Nanobody design against an RBP11-like dimerisation domain

A cysteine in a short loop is the most distinctive residue of this site, which also takes in two aromatic side chains nearby and a helix face lined with glutamates and alanines. The target is a eukaryotic (Opisthokonta) DNA-directed RNA polymerase RBP11-like dimerisation domain-containing protein, and the binder is a 118-residue nanobody. All structures and binding outcomes here are predictions from modeling, not measurements.

Target sequence: MTMNNDELREEFPRLKRVNEYQVSIGNEDHTLMNILRYSINKKCEDVEYCGYTIPHPSEQISLFNVQFRESYKQNSENVYAALIEGLEGVEMIGKRLLEEIENFNK

Starting nanobody: QVQLQESGGGLVQAGGSLRLSCAASGTDLIIVYMGWYRQAPGKERELVAGIRYFGTIDYADSVKSRFTISRDNAKNTVYLQMNSLKPEDTAVYYCAAQLLYDLNTLYWGQGTQVTVSS

Folding the sequences together gives this model.
Amino acid sequence: MTMNNDELREEFPRLKRVNEYQVSIGNEDHTLMNILRYSINKKCEDVEYCGYTIPHPSEQISLFNVQFRESYKQNSENVYAALIEGLEGVEMIGKRLLEEIENFNK
Amino acid sequence: QVQLQESGGGLVQAGGSLRLSCAASGTDLIIVYMGWYRQAPGKERELVAGIRYFGTIDYADSVKSRFTISRDNAKNTVYLQMNSLKPEDTAVYYCAAQLLYDLNTLYWGQGTQVTVSS
């Protein structure tokens, strides 16, 4: 049974472009930001700096920054591509752990 | 608005090597994922190897250590180096791509035949 679109929109973080280095991610904090930063830094060798801040904790908005090495153009499209690749890496962490749990029965 | 053109297929004896290429063309392309899939007659299409824009790679277990995927982002081209080929690698090999601005669609090439004879 799938959730309807309205329920999904209310529960998912909101992504907004801030500038050529930075996006904002609503309704997220250190939990997602830290693992996303870890995933990008581990997987994306062409990313020189990846970090985040939570400037106003009461507003539940995280600012996420990605800076590329000189070989890549610094623009929002490449930031989005890095985010997608990093998020896939987070998903794979969970998948790997699930597989290891299943292997306890071997 | 992307077209994928595979090349490099052919007939090769078991133990041999082939190198597949897939070039993407189109306007305003940011290709976040490119991959190689294969389909033998009567079987489902399966992932062989995939590579993301910044180089994260995934291989099917059956081809690990024998196949190497790489990509050249400047040319929007992905390569599959296939070594130690076996008859069971015989299939049509398809290039696939995912675009930044159309994440829910996987675009496909027309395929290139690889035939490995014993």

Numbering is sequential along each chain and follows no antibody scheme. In the starting model, the binder's CDR2 places F54 among target residues C44, F68, Y72, A81 and A82, while its R52 forms a salt bridge with target E88. CDR1 and CDR3 meet the target helix between E77 and I84. Every mutation is in the binder, and each variant is compared with the parent sequence, the best design up to that point.

1. G55M ranks far higher and becomes the parent sequence. The CDR2 glycine offered only a backbone hydrogen bond to target E85. Methionine gives that up and lays its long, flexible side chain against E45 in the target loop. Its neighbors gain hydrogen bonds too: the Y53 backbone to target Y72 and E85, and the F54 backbone to that of E45. The benefit may therefore come from reseating CDR2 as a whole.

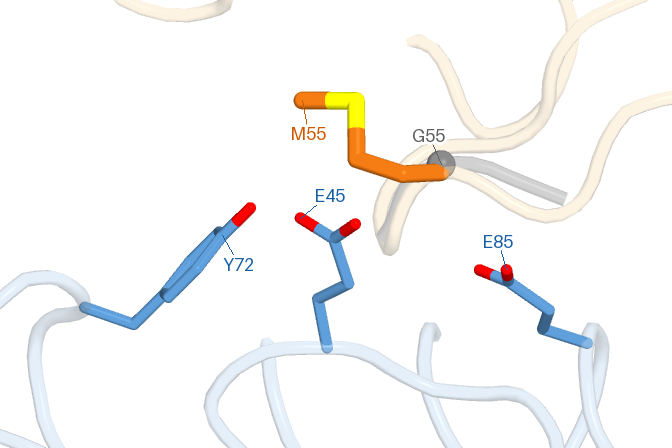
G55M beside target E45, Y72 and E85, with the old side chain in gray, the new one in orange and target residues in blue. Only one of the repeated predictions is pictured each time, with dashes for its possible hydrogen bonds; the description keeps to bonds found in a majority of the models.

2. L29K/I30V is predicted to be highly advantageous, and both CDR1 mutations are carried forward. L29 had no steady contact, and K29 only grazes target E77. I30 rested against E77, whereas the smaller V30 just brushes E77, N78 and A81. Binder Y101 gains contact with target Y80, and Y53 leaves A81. A positive charge may suit this acidic surface, but such light contacts do not explain so large a gain.

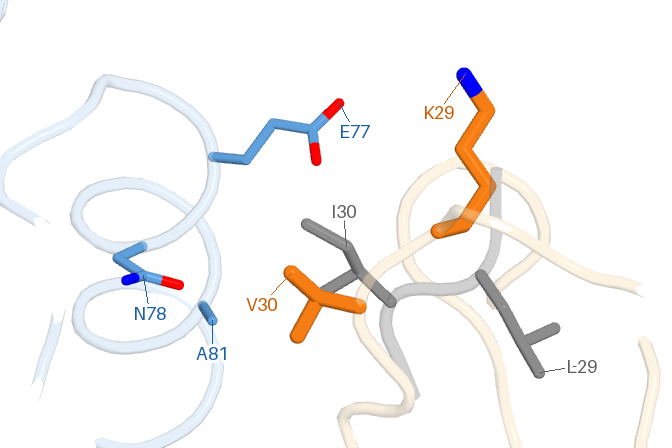
L29K/I30V with target E77, N78 and A81.

3. M55G/T56S ranks lower, so the parent sequence stands. Glycine trades the E45 contact for its earlier backbone bond to target E85. S56 keeps threonine's hydrogen bonds to E85 and lies against target K43, but no longer bonds to the K43 backbone. Binder Y53 also loses its backbone bond to Y72. Undoing the gain of variant 1 is a likely cause, though serine may contribute.

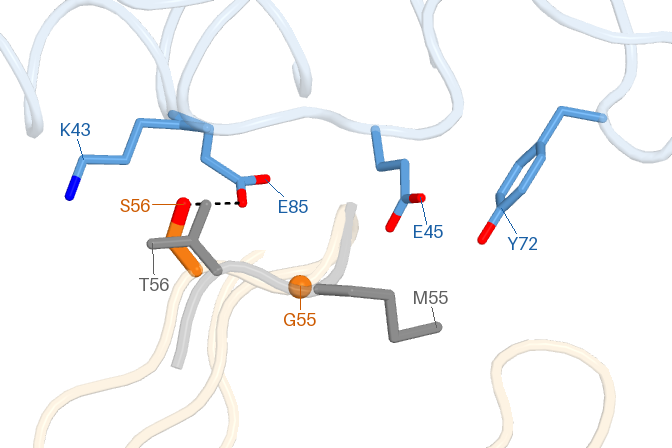
M55G/T56S with target K43, E45, Y72 and E85.

4. Y53G is expected to reduce affinity sharply and is not kept. This CDR2 tyrosine lay against target Y72 and N78, hydrogen bonding to N78 and, through its backbone, to Y72. Glycine keeps only faint contact with Y72 and E85, and binder M55 comes away from E45. The ring probably provides both contact surface and support for the loop, which a flexible glycine cannot replace.

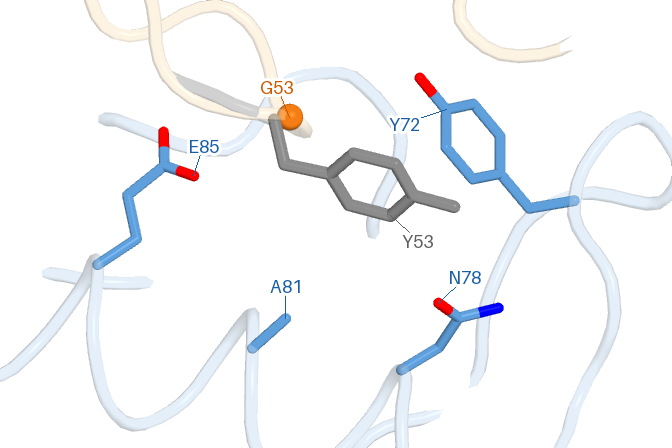
Y53G with target Y72, N78, A81 and E85.

5. V30I/F54Y ranks far worse and is dropped. The model cannot place this variant reliably, so its contacts are unknown. In the parent sequence, V30 touches the helix lightly, while F54 is surrounded by target C44, F68, Y72, N78, A81, A82 and E85. Earlier designs had a defined interface with I30, so suspicion falls on the tyrosine, whose hydroxyl may fit poorly in a largely nonpolar pocket.

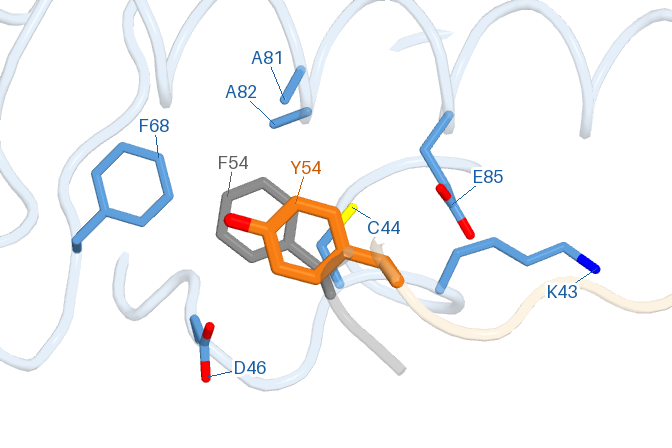
F54Y with target K43, C44, D46, F68, A81, A82 and E85.

6. K29I is predicted to be severely damaging, and lysine stays. No dependable binding arrangement emerges, although K29 had only marginal contact with target E77. The contacts leave this unexplained. Losing the positive charge could matter, but designs with uncharged L29 did have defined interfaces, so the beta-branched isoleucine may also disturb the shape of CDR1.

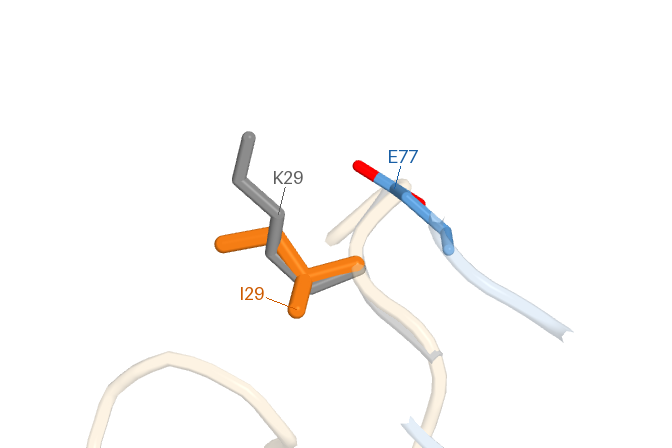
K29I overlaid on the parent pose, next to target E77.

7. F54I/Y101I ranks far lower and is set aside. Two aromatic rings go at once: F54 from the pocket by target C44 and F68, and Y101, in CDR3, from its place against target E77 and Y80. Isoleucine is hydrophobic but lacks their broad, flat faces. The modeled complex is too uncertain to show new contacts, and the loss cannot be assigned to either mutation.

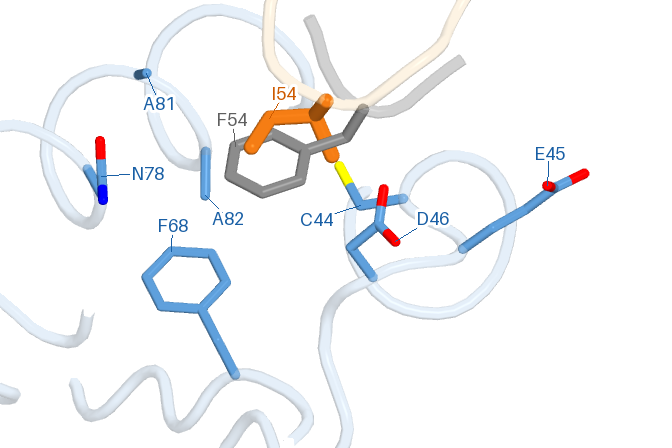
F54I with target C44, E45, D46, F68, N78, A81 and A82.

8. V30I/M55G is predicted to be harmful, leaving the parent sequence unchanged. I30 makes fuller contact with target E77, N78 and A81 than valine did, and binder Y101 gains a hydrogen bond to E77. However, G55 gives up E45 for a backbone bond to E85, and Y53 loses both its hold on Y72 and its hydrogen bond to N78. As in variant 3, removing methionine accompanies a looser Y53, which suggests that the two residues work together.

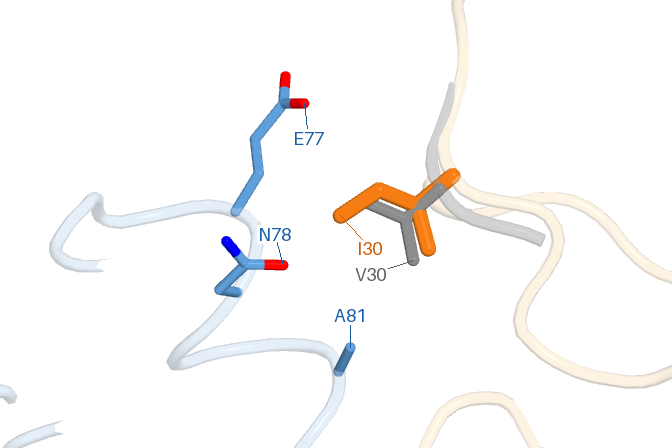
V30I with target E77, N78 and A81.

9. F54L ranks much worse and is not adopted. Leucine still reaches target C44, F68, Y72, A82 and E85, but it loses N78, A81 and the backbone bond with E45. Binder M55 also slips off E45. As a single mutation, this is the clearest evidence that hydrophobicity alone is insufficient here. The pocket seems to need the size and flat shape of a phenyl ring.

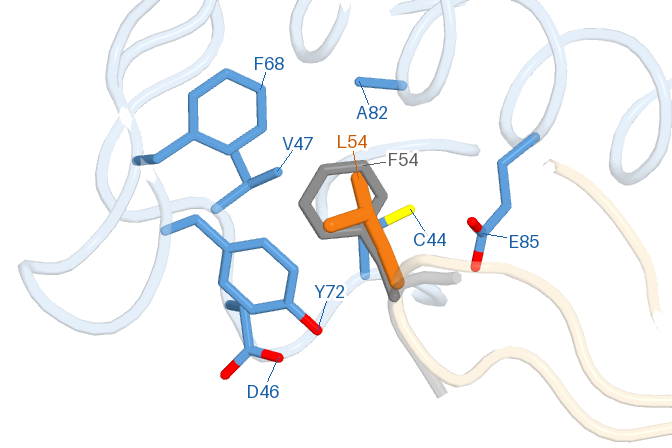
F54L with target C44, D46, V47, F68, Y72, A82 and E85.

10. V30T/Y53V is predicted to be very damaging and is discarded. Threonine, similar in shape to valine, uses its added polarity to hydrogen bond with target E77. V53, however, only skims Y72, A81 and E85, losing tyrosine's bonds to Y72 and N78, and binder T56 lets go of the K43 backbone. Given variant 4, the missing tyrosine probably outweighs the new bond in CDR1.

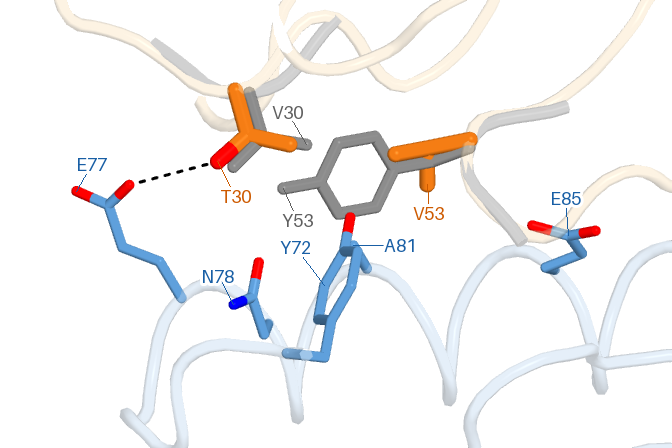
V30T/Y53V with target Y72, E77, N78, A81 and E85.

11. R52T/Y101H ranks far below the parent sequence and goes no further. In CDR2, R52 lay along target E85 and paired its charge with E88, which a short, neutral threonine cannot do. Histidine offers a smaller, more polar ring where Y101 met target E77 and Y80. Either change could be responsible, and the model settles on no trustworthy orientation from which to judge.

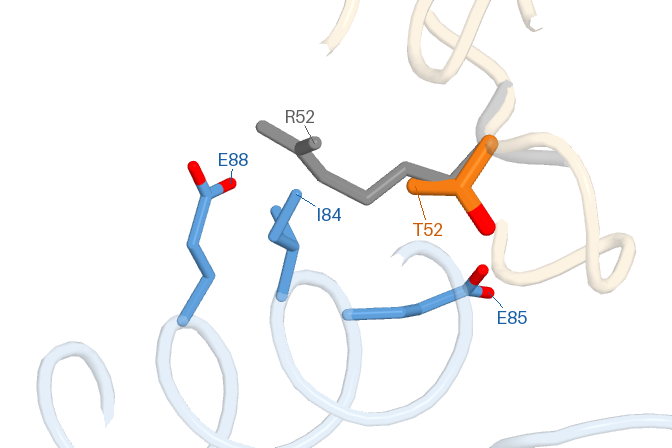
R52T overlaid on the parent pose, with target I84, E85 and E88.

12. R52K/L100I is expected to enhance affinity, and it becomes the parent sequence. Lysine preserves the E88 salt bridge and the E85 contact, though it no longer rests against E88. In CDR3, L100 met target E77 and Y80, and I100 extends this to A81 and I84. Binder V30 now sits against E77 with a backbone bond, while smaller losses occur at V32, F54 and T56. Isoleucine's wider coverage of the helix is a plausible source of the gain, but neither mutation is tested alone.

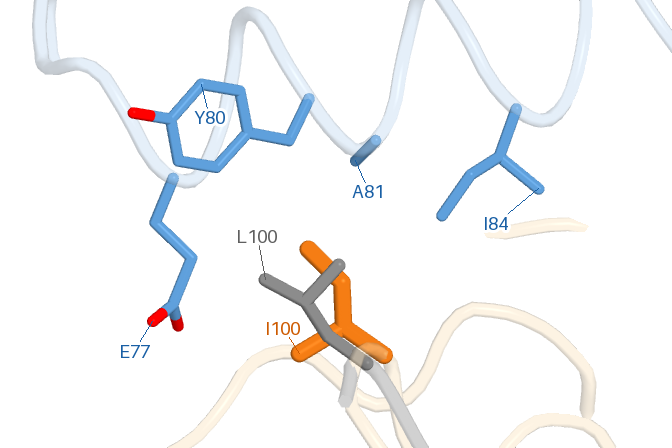
L100I with target E77, Y80, A81 and I84.

13. Y53R/Y101F is predicted to be strongly harmful and is not retained. Arginine keeps a hydrogen bond to target N78 but loses tyrosine's close fit against Y72, N78 and A81, along with the backbone bonds to Y72 and E85. F101 still lies against target E77 and Y80, but without a hydroxyl it cannot bond to E77. Both mutations remove interactions, with the broader loss at position 53.

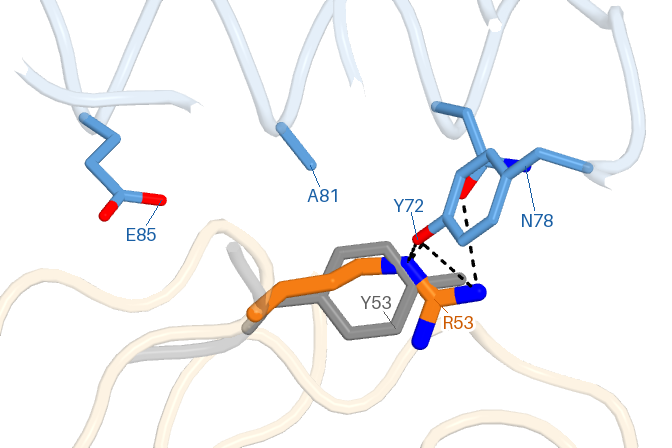
Y53R with target Y72, N78, A81 and E85.

14. Y53R/I100Y ranks far lower, and the parent sequence is kept. R53 hydrogen bonds to target Y72 and N78, again without tyrosine's snug fit. The bulkier Y100 meets only E77 and Y80, giving up A81 and I84. Binder Y101 loses E77, and F54 loses its backbone bond with E45. A new salt bridge from K29 to E77 does not compensate, suggesting that added charge pairing is a poor substitute for shape fit here.

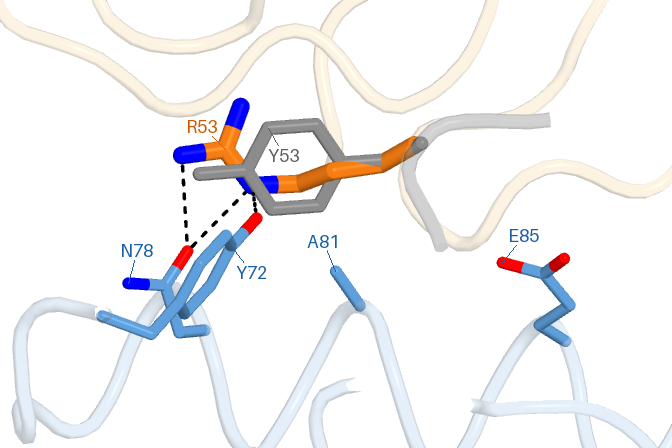
Y53R beside target Y72, N78, A81 and E85.

15. F54Y/I100F is expected to reduce affinity greatly and is rejected. Tyrosine again adds a hydroxyl to the ring that filled the pocket, and phenylalanine adds bulk where I100 fitted against target E77, Y80, A81 and I84. The binder's placement is unresolved. This echoes variant 5, although F54Y has a companion mutation both times and cannot be blamed alone.

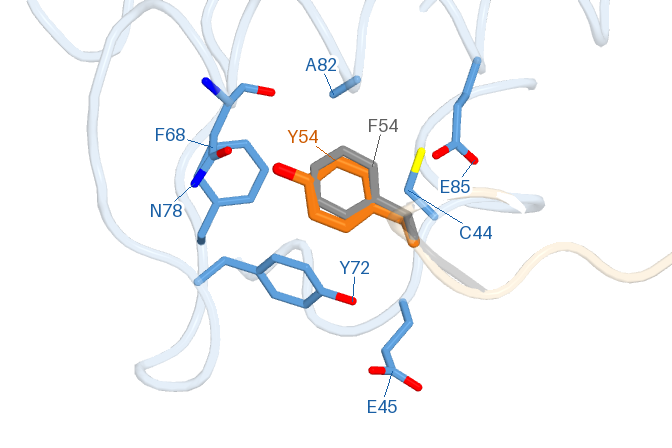
F54Y overlaid on the parent pose, with target C44, E45, F68, Y72, N78, A82 and E85.

16. I100H/L103W ranks much lower and is not carried forward. Both CDR3 residues touched target I84, with I100 also covering E77, Y80 and A81. Histidine brings polarity to this mostly nonpolar patch, and tryptophan may be too large for it. These reasons remain tentative, since the model yields no reliable complex.

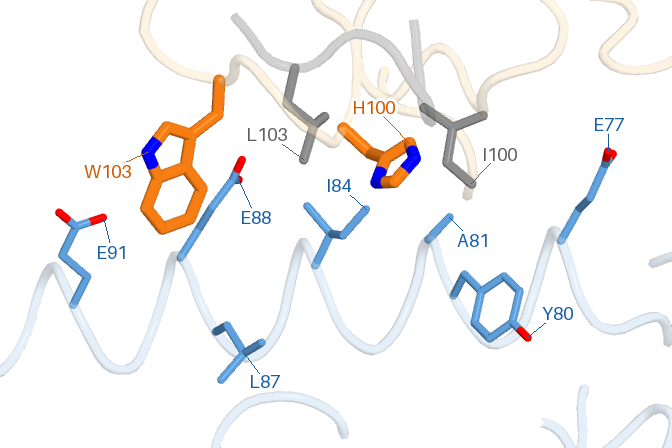
I100H/L103W with target E77, Y80, A81, I84, L87, E88 and E91.

The best design overall is variant 12, which carries L29K/I30V/R52K/G55M/L100I. It ranks far higher than the starting nanobody, and its interface is predicted with confidence.

Final nanobody: QVQLQESGGGLVQAGGSLRLSCAASGTDKVIVYMGWYRQAPGKERELVAGIKYFMTIDYADSVKSRFTISRDNAKNTVYLQMNSLKPEDTAVYYCAAQLIYDLNTLYWGQGTQVTVSS

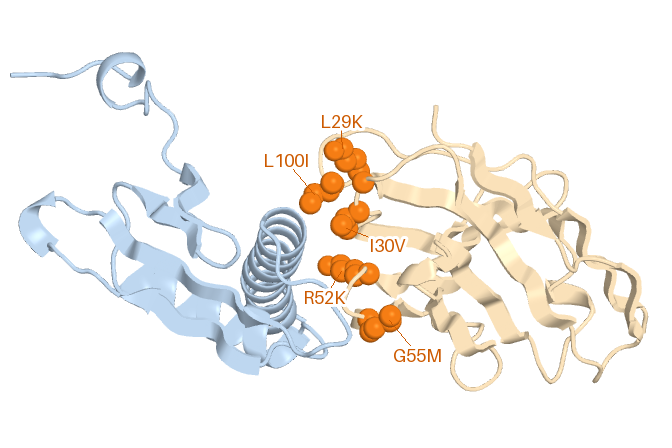
The whole final complex, with the target in pale blue, the binder in pale orange and side chains that differ from the start as orange spheres.

The predictions favor a binder anchored by CDR2. They prefer phenylalanine at position 54, filling the pocket formed by target C44, F68, Y72, A81 and A82, and tyrosine at 53, lying against Y72 and bonding to N78. Methionine at 55 reaches E45 and appears to help seat both rings. Position 52 suits a long, positive side chain that pairs with E88, while T56 bonds to the K43 backbone.

Along the helix, the models favor aliphatic residues at 100 and 103 against target I84, and tyrosine at 101 against E77 and Y80. In CDR1 they prefer K29 with V30, although the lysine's role is unclear. They argue against shrinking position 53 or 54, returning 55 to glycine, or placing isoleucine at 29. Tyrosine at 54, arginine at 53, threonine at 52, rings at 100, tryptophan at 103 and replacements for Y101 also look unfavorable, but that evidence comes only from paired mutations.